Side-chain requirements for a minibinder against a PadR-like regulator

A largely helical protein surface that mixes aromatic and aliphatic side chains with polar and charged ones poses a problem of solvation: a binder must exclude water from the nonpolar groups without leaving buried polar groups unpaired. The site considered here belongs to a PadR-like family transcriptional regulator from Pseudomonadota, and a 66-residue minibinder meets it mainly through two helices. All structures and binding effects described here are computed, not observed.

The target sequence is: MKQIADYTDRSYWQGTIKMSLSKFFVLCVLHRKPMHGYEVVQAVEKTTNGCCSPSEGTVYPVLNEFEAGGYLTSHPEVVQGRQRKVYELTNKGRDAFRVATEAWMDVTQHILASRDATQTRTASSTTPVPQPQGKACCE

The starting binder sequence is: SFTAMMIRRMIRVAKKLPSVSKGQLQLLKMFLGMFEFMVAAEPDNKEAQRGLEEFRREVERLEAAQ

Modelled complex:
Amino acid sequence: MKQIADYTDRSYWQGTIKMSLSKFFVLCVLHRKPMHGYEVVQAVEKTTNGCCSPSEGTVYPVLNEFEAGGYLTSHPEVVQGRQRKVYELTNKGRDAFRVATEAWMDVTQHILASRDATQTRTASSTTPVPQPQGKACCE
Amino acid sequence: SFTAMMIRRMIRVAKKLPSVSKGQLQLLKMFLGMFEFMVAAEPDNKEAQRGLEEFRREVERLEAAQ
């Protein structure tokens, strides 16, 4: 049996985008230094200014997936008498971060270079209609 | 450095834009937060610090232009 996703539902797209961003920012924060899992959660929230505030239920599966693929390692460390896992990028993980950063920068560049932004500089009227001062639509 | 290179790439992109949509601005702010985090971890990286300040100004310019 299949449940057909409702692609007009914002929550479907938000979830997909959040997962992709969570993977990227997990690599980002661990690129700086090794961290405990709870520190990764906090660091991702701070790094994105709250735009991506993943839960532990989102972050820990990502950490496990990356470790299973050889992108992270972990080791126990005693902190204040408690044993916690410290996660660290491998060289494969650092390469993944570089690749992911470039991929996100490419997507960002295309989004930012949209024709709407470019066209506003040269149109004498627009698409045009009343302009911002006249309203509008445009550009 | 890698941090400085990524910031300079975003500066070059942002400087070409006279304006951005609200969604484009949010995307730029997400990268600003990422760069702030990376630069804070590199206190001796003056090139990245200068880049971060320049990128922040570009984001502020684009926000004011909305």

Each variant carries one substitution and is compared with the template, meaning the best design so far. Residues belong to the binder unless they are identified as the target's.

The L17F substitution enlarges a loop leucine that rests against target L112. This variant's predicted binding parallels that of the template. The phenylalanine keeps the contact and also reaches target A113, but the extra surface apparently adds little, and leucine stays.

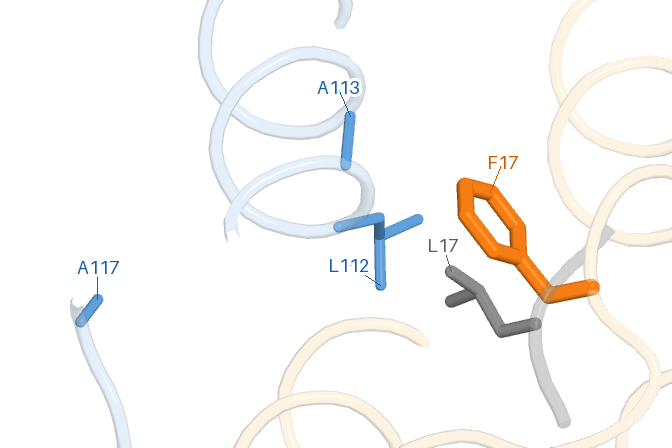
L17F with target L112, A113 and A117, showing the old side chain in gray, the new one in orange and target residues in blue. Here and below, any dashes link polar atoms that lie close in one sampled model; the text follows the consensus of the predictions, so the two can differ.

Q24E places a negative charge in helix 2, where the glutamine lies against target L112. As a result of the substitution, modelled affinity holds. The glutamate keeps that contact, meets target Q133 and forms a salt bridge with target R115, which also hydrogen bonds to the backbone of binder S19. Meanwhile, L27 loses target I111. That loss and the cost of desolvating charges may offset the gains, and the template is unchanged.

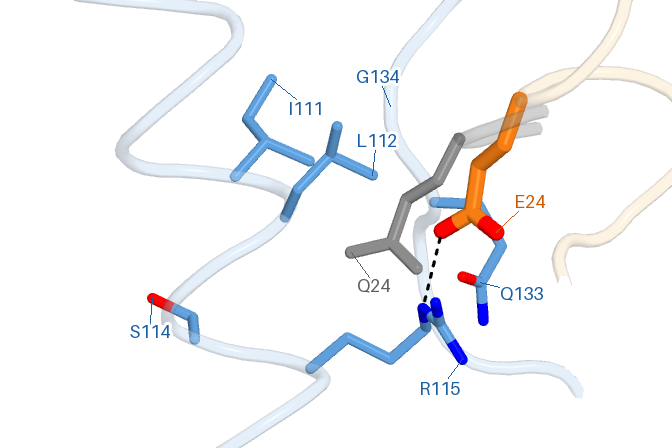
Q24E with target I111, L112, R115 and Q133.

L27V shortens a helix 2 side chain that contacts target T108 and I111. The mutant should bind about as well as the template does. Valine only grazes target T108, which suggests that the fuller packing of leucine contributes little in this template.

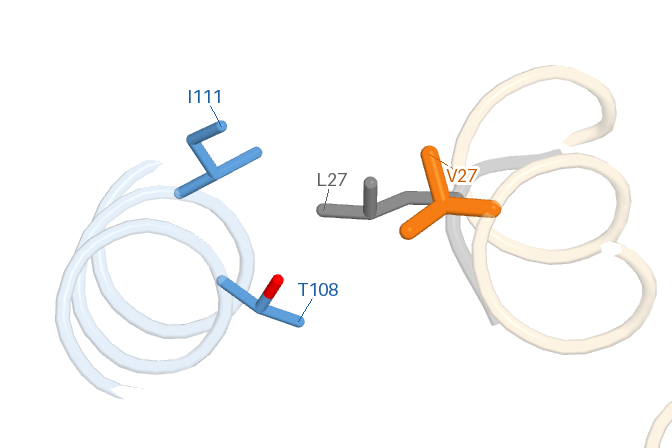
L27V with target T108 and I111.

L27Y replaces the same leucine, beside target T108 and I111, with a large aromatic residue bearing a hydroxyl. The computed effect is a probable wash. Tyrosine lies against target T108 and hydrogen bonds to it, while binder F31 loses its contact with that threonine. One interaction seems to be traded for another, and L27 is retained.

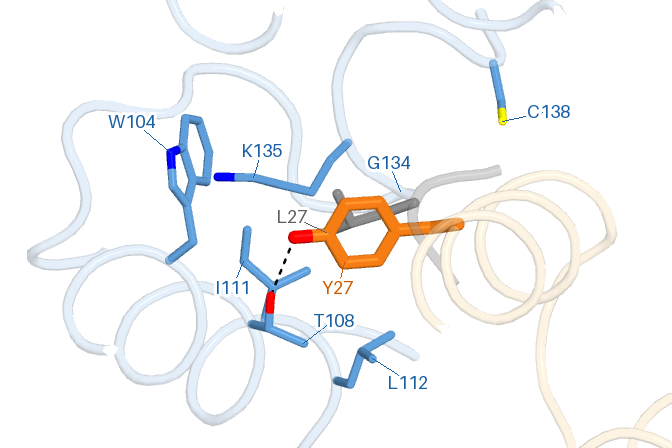
L27Y with target W104, T108, I111 and L112.

M34L introduces a branched side chain in helix 2, where methionine touches target F24, F25 and C28. On assessment, the binder is predicted to perform like the template. The pose shifts, leucine keeps target F24 and C28 but not F25, and binder F37 gains target C28. The interface appears to absorb the change by rearranging, and methionine stays.

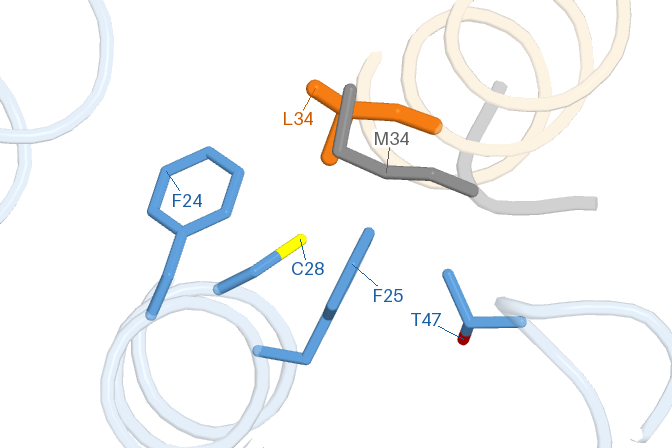
M34L with target F24, F25, C28 and T47.

L17S puts a small polar residue in place of the loop leucine that contacts target L112. Expected binding after the substitution is on par with that of the template. Serine makes only glancing contact with target L112 and R115. Since neither enlarging nor shrinking this residue matters much, it is probably peripheral.

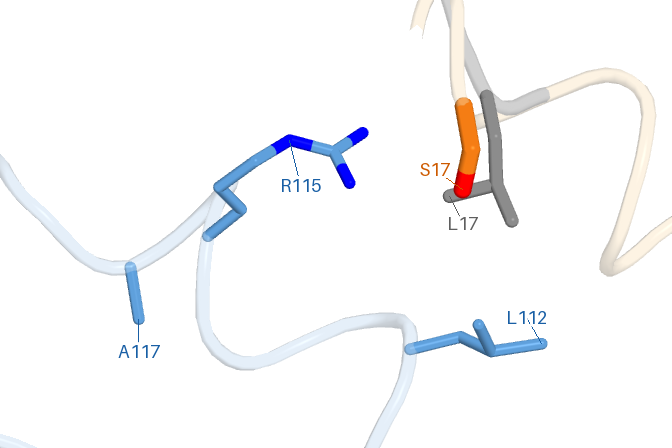
L17S with target L112, R115 and A117.

Q24L exchanges the helix 2 glutamine beside target L112 for a purely nonpolar residue. The variant's modelled binding matches the template's. Leucine still meets target L112, while binder L27 again loses target I111. Position 24 thus seems indifferent among amide, acid and hydrocarbon, and the starting design remains the template.

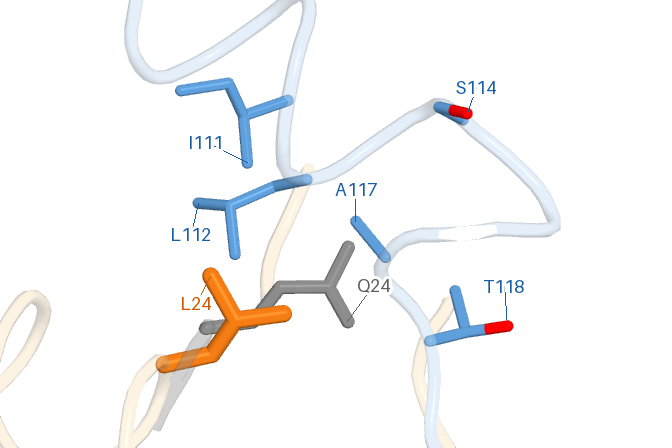
Q24L with target I111, L112 and S114.

R9M removes the charge from a helix 1 arginine that lies along target M105 and forms a salt bridge with target D106. As a result, predicted affinity decreases. The variant cannot be placed reliably on the target, so its contacts are unknown. Methionine can mimic the aliphatic stem of arginine but cannot pair with a carboxylate, making loss of the salt bridge a plausible cause. R9 is kept.

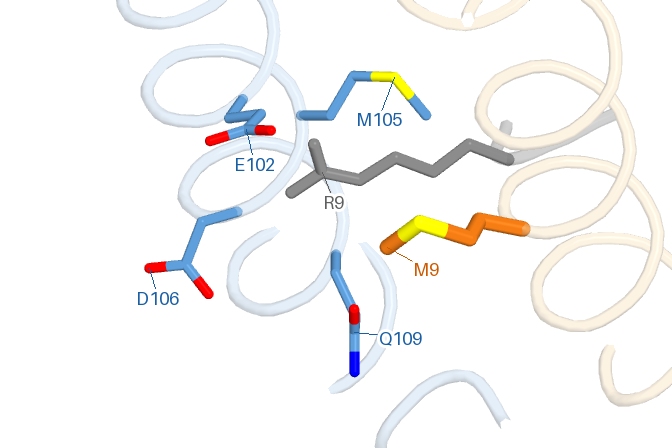
R9M with target E102, M105, D106 and Q109.

F31T replaces a helix 2 ring that contacts target W104, M105 and T108 with a small hydroxyl-bearing side chain. The mutant is expected to bind more avidly than the template. Threonine hydrogen bonds to target W104, the pose shifts, and binder L27, M30 and M34 all come to rest against that tryptophan. Removing the bulky ring probably lets these neighbors close around the indole, while the hydroxyl supplies a polar partner. This variant becomes the template.

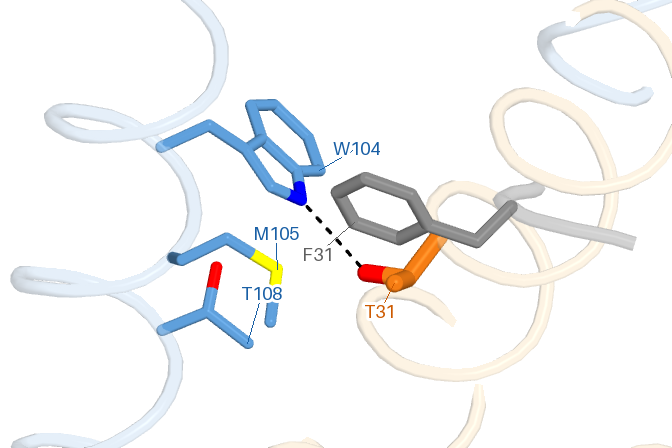
F31T with target W104, M105 and T108.

P18K changes a loop proline, which has no persistent contact with the target, to a flexible, positively charged residue. The prediction is a probable draw with the template. Lysine likewise finds no lasting partner, presumably remaining in solvent, and is not adopted.

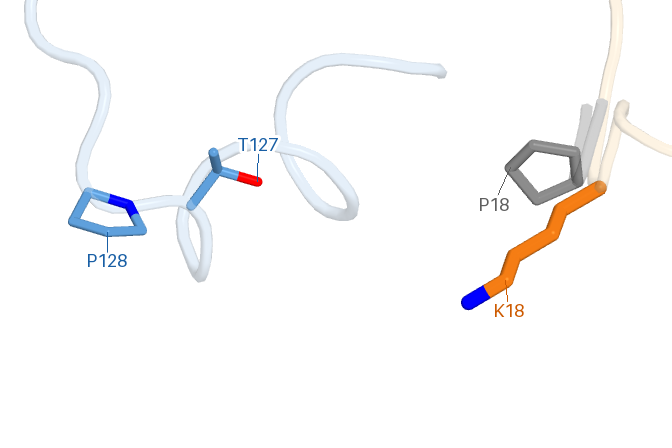
P18K with target T127 and P128.

A14V adds bulk in helix 1 at an alanine that does not steadily touch the target. Assessed computationally, the binder outperforms the template. Valine only brushes target L112, so the contacts do not readily explain the gain, although firmer packing within the binder is one possibility. The template now carries F31T and A14V.

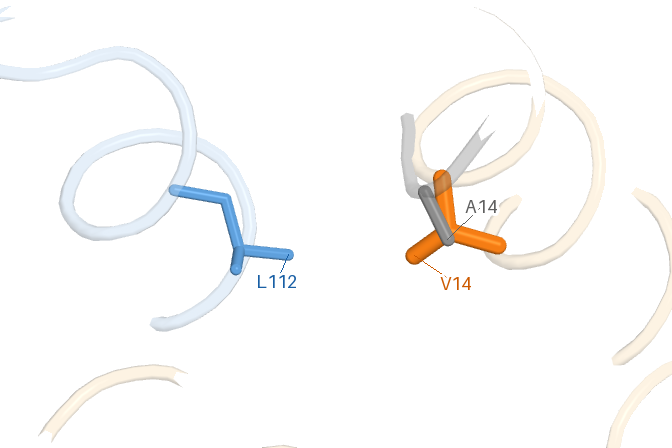
A14V with target L112.

M38N puts a short amide in helix 2, where methionine now contacts target F97 and T101. Predicted binding after the substitution is worse than that of the template. Asparagine retains only target F97; elsewhere, binder M6 loses target T101 and binder M30 gains target L21. The shorter, polar side chain probably covers this patch poorly, and it is not carried forward.

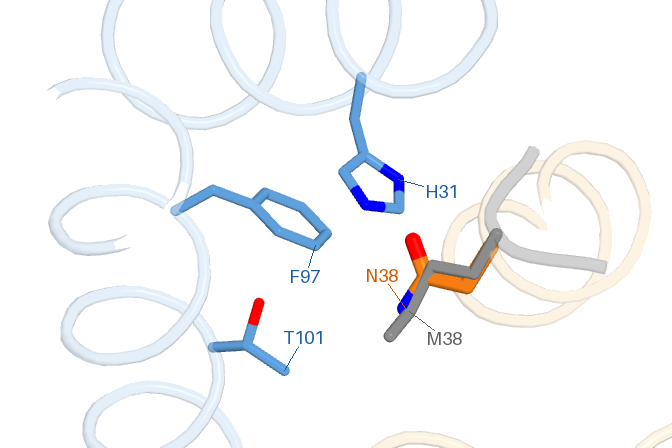
M38N with target H31, F97 and T101.

M38I replaces the same methionine, against target F97 and T101, with a β-branched hydrophobic residue. In modelled binding, this variant underperforms the template. Like asparagine, isoleucine keeps target F97 but misses target T101. Hydrophobicity alone therefore seems insufficient, and the reach and flexibility of methionine are the likelier requirement. M38 stays.

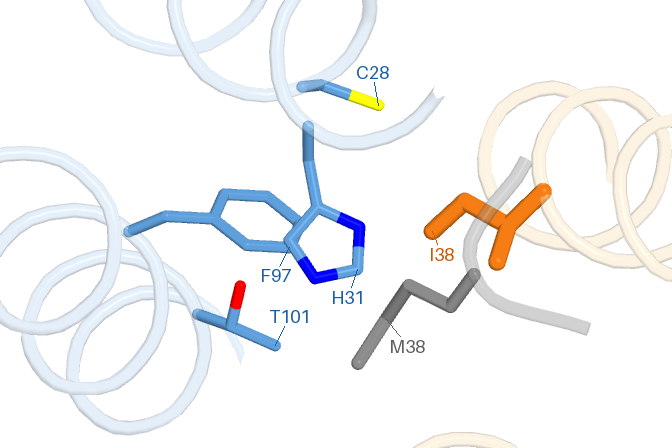
M38I with target C28, H31, F97 and T101.

M6N introduces an amide in helix 1, where methionine spans target T101 and M105. With this substitution, computed affinity holds. Asparagine keeps target M105 and gives up target T101, suggesting that contact with this threonine is dispensable from position 6. The template is unchanged.

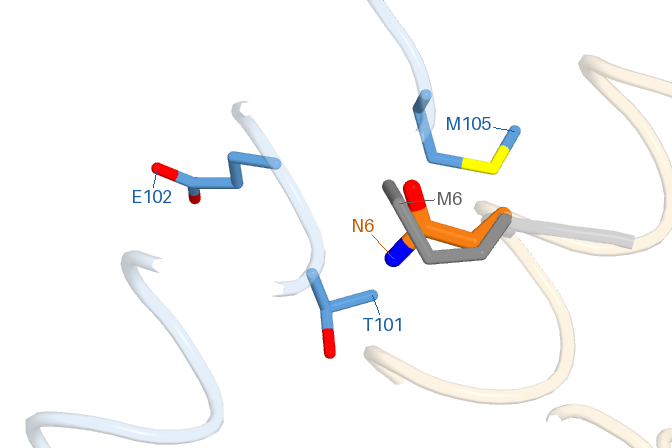
M6N with target T101, E102 and M105.

F37N exchanges a helix 2 ring that touches target C28, V29, R32 and T47 for a small polar side chain. The mutant is predicted to bind far more avidly than the template. Asparagine gives up target V29, stays against target C28 and R32, and hydrogen bonds to target T47. An amide probably suits the polar surroundings of an arginine and a threonine better than a phenyl ring does. F37N joins F31T and A14V in the template.

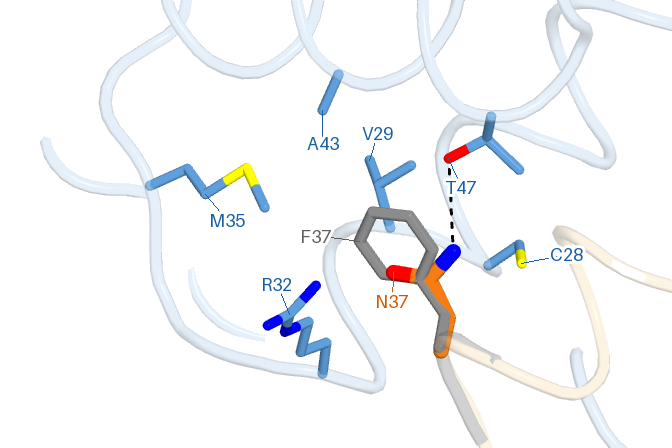
F37N with target C28, V29, R32 and T47.

M30Y places an aromatic ring in helix 2, where methionine sits among target F25, T48, C51 and W104. The modelled effect is a probable impairment relative to the template. Tyrosine touches the same residues, so the contacts do not account for the decline. A rigid ring may fit this space less comfortably than a flexible thioether, and M30 is retained.

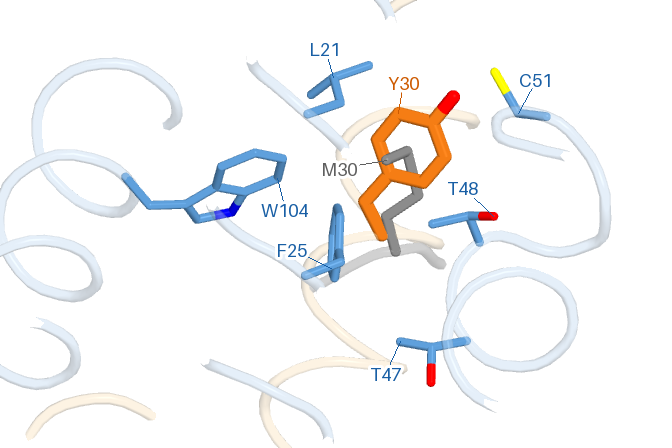
M30Y with target F25, T48, C51 and W104.

P18K is made again in the current template, where the loop proline still has no regular partner on the target. On assessment, the binder is expected to perform like the template. Lysine again forms no stable contact, consistent with a position outside the interface, and proline stays.

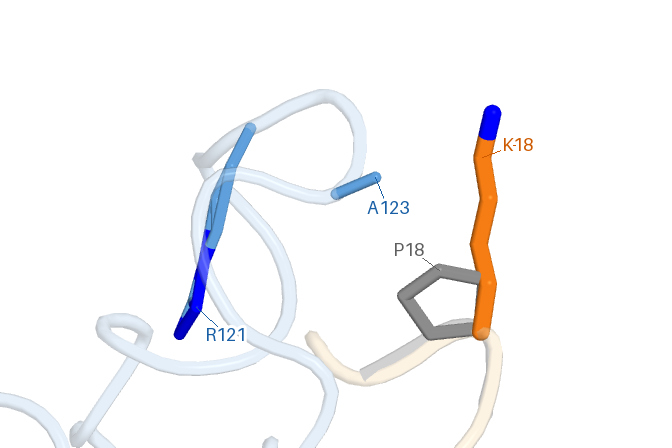
P18K with target R121 and A123.

F35V shrinks a helix 2 phenylalanine that leans on target M105. Computed binding after the substitution is worse than that of the template. Valine scarcely reaches target M105, and the packing around that methionine is redistributed: binder T31 and M34 gain contact with it, while binder R9 and M10 lose theirs. The ring may help keep the target methionine seated against helix 1, and F35 is kept.

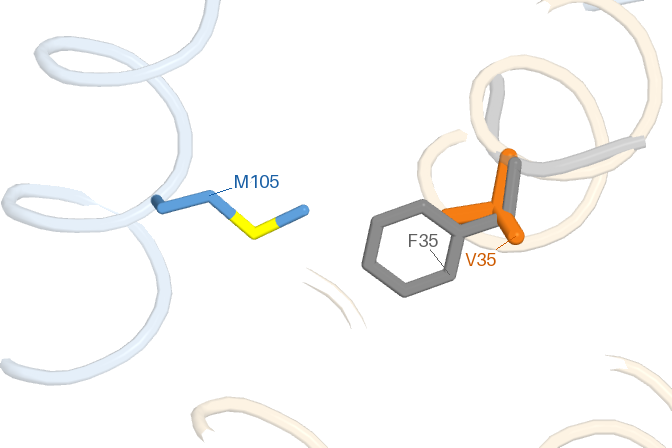
F35V with target M105.

N37S shortens the asparagine that contacts target C28 and R32 and hydrogen bonds to target T47. The variant's predicted binding falls below the template's. Serine only skims target C28, H31 and R32, and the hydrogen bond is gone. Taken with the phenylalanine result, this suggests that the position needs a polar group with enough reach to pair with target T47. N37 remains.

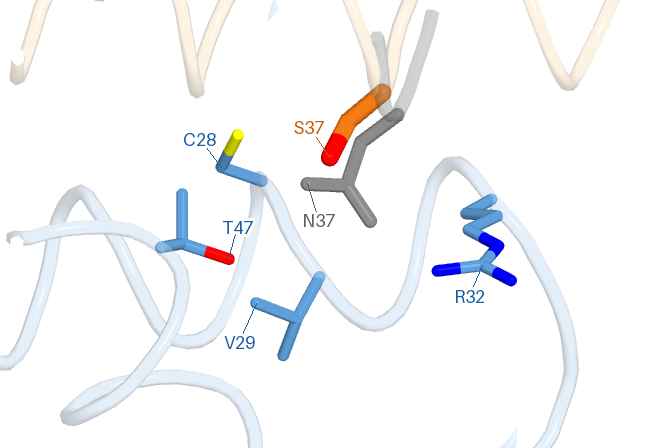
N37S with target C28, V29, R32 and T47.

The best design overall carries A14V, F31T and F37N. It is predicted to bind far better than the starting design, and its interface is modelled with confidence.

Its sequence is: SFTAMMIRRMIRVVKKLPSVSKGQLQLLKMTLGMFENMVAAEPDNKEAQRGLEEFRREVERLEAAQ

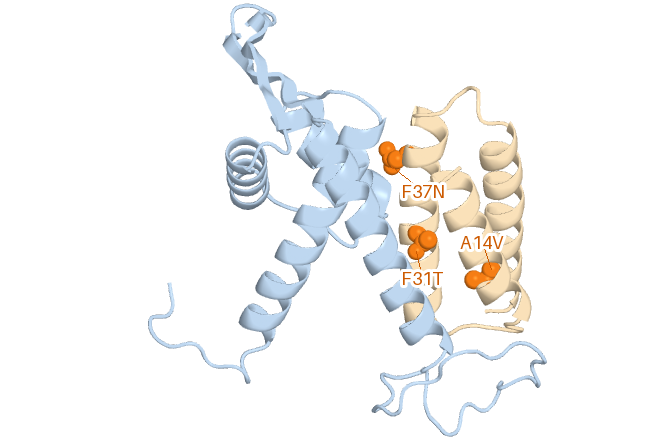
The final complex, with the target in pale blue, the binder in pale orange and the side chains introduced by A14V, F31T and F37N as orange spheres.

The predictions favor a mostly nonpolar interface with a few well-placed polar side chains. On helix 2, they prefer threonine at position 31, hydrogen bonded to target W104 and small enough for binder L27, M30 and M34 to gather around the indole. At position 37 they prefer asparagine, which reaches target T47. Flexible methionines are favored at positions 30 and 38, the latter spanning target F97 and T101, as is a large ring at position 35 against target M105. On helix 1, they favor arginine at position 9, paired with target D106, and valine over alanine at position 14. Binder F2, M10, V13 and L28 add packing along the target helix from R98 to L112, although their individual importance is untested.

Positions 6, 17, 18, 24, 27 and 34 tolerate the substitutions tried without predicted benefit, though 17, 24, 27 and 34 are examined only before F31T shifts the pose. The predictions argue against removing the charge at position 9, placing tyrosine at 30 or phenylalanine at 31 or 37, and shortening the side chains at 35, 37 or 38 until they fall short of their partners on the target.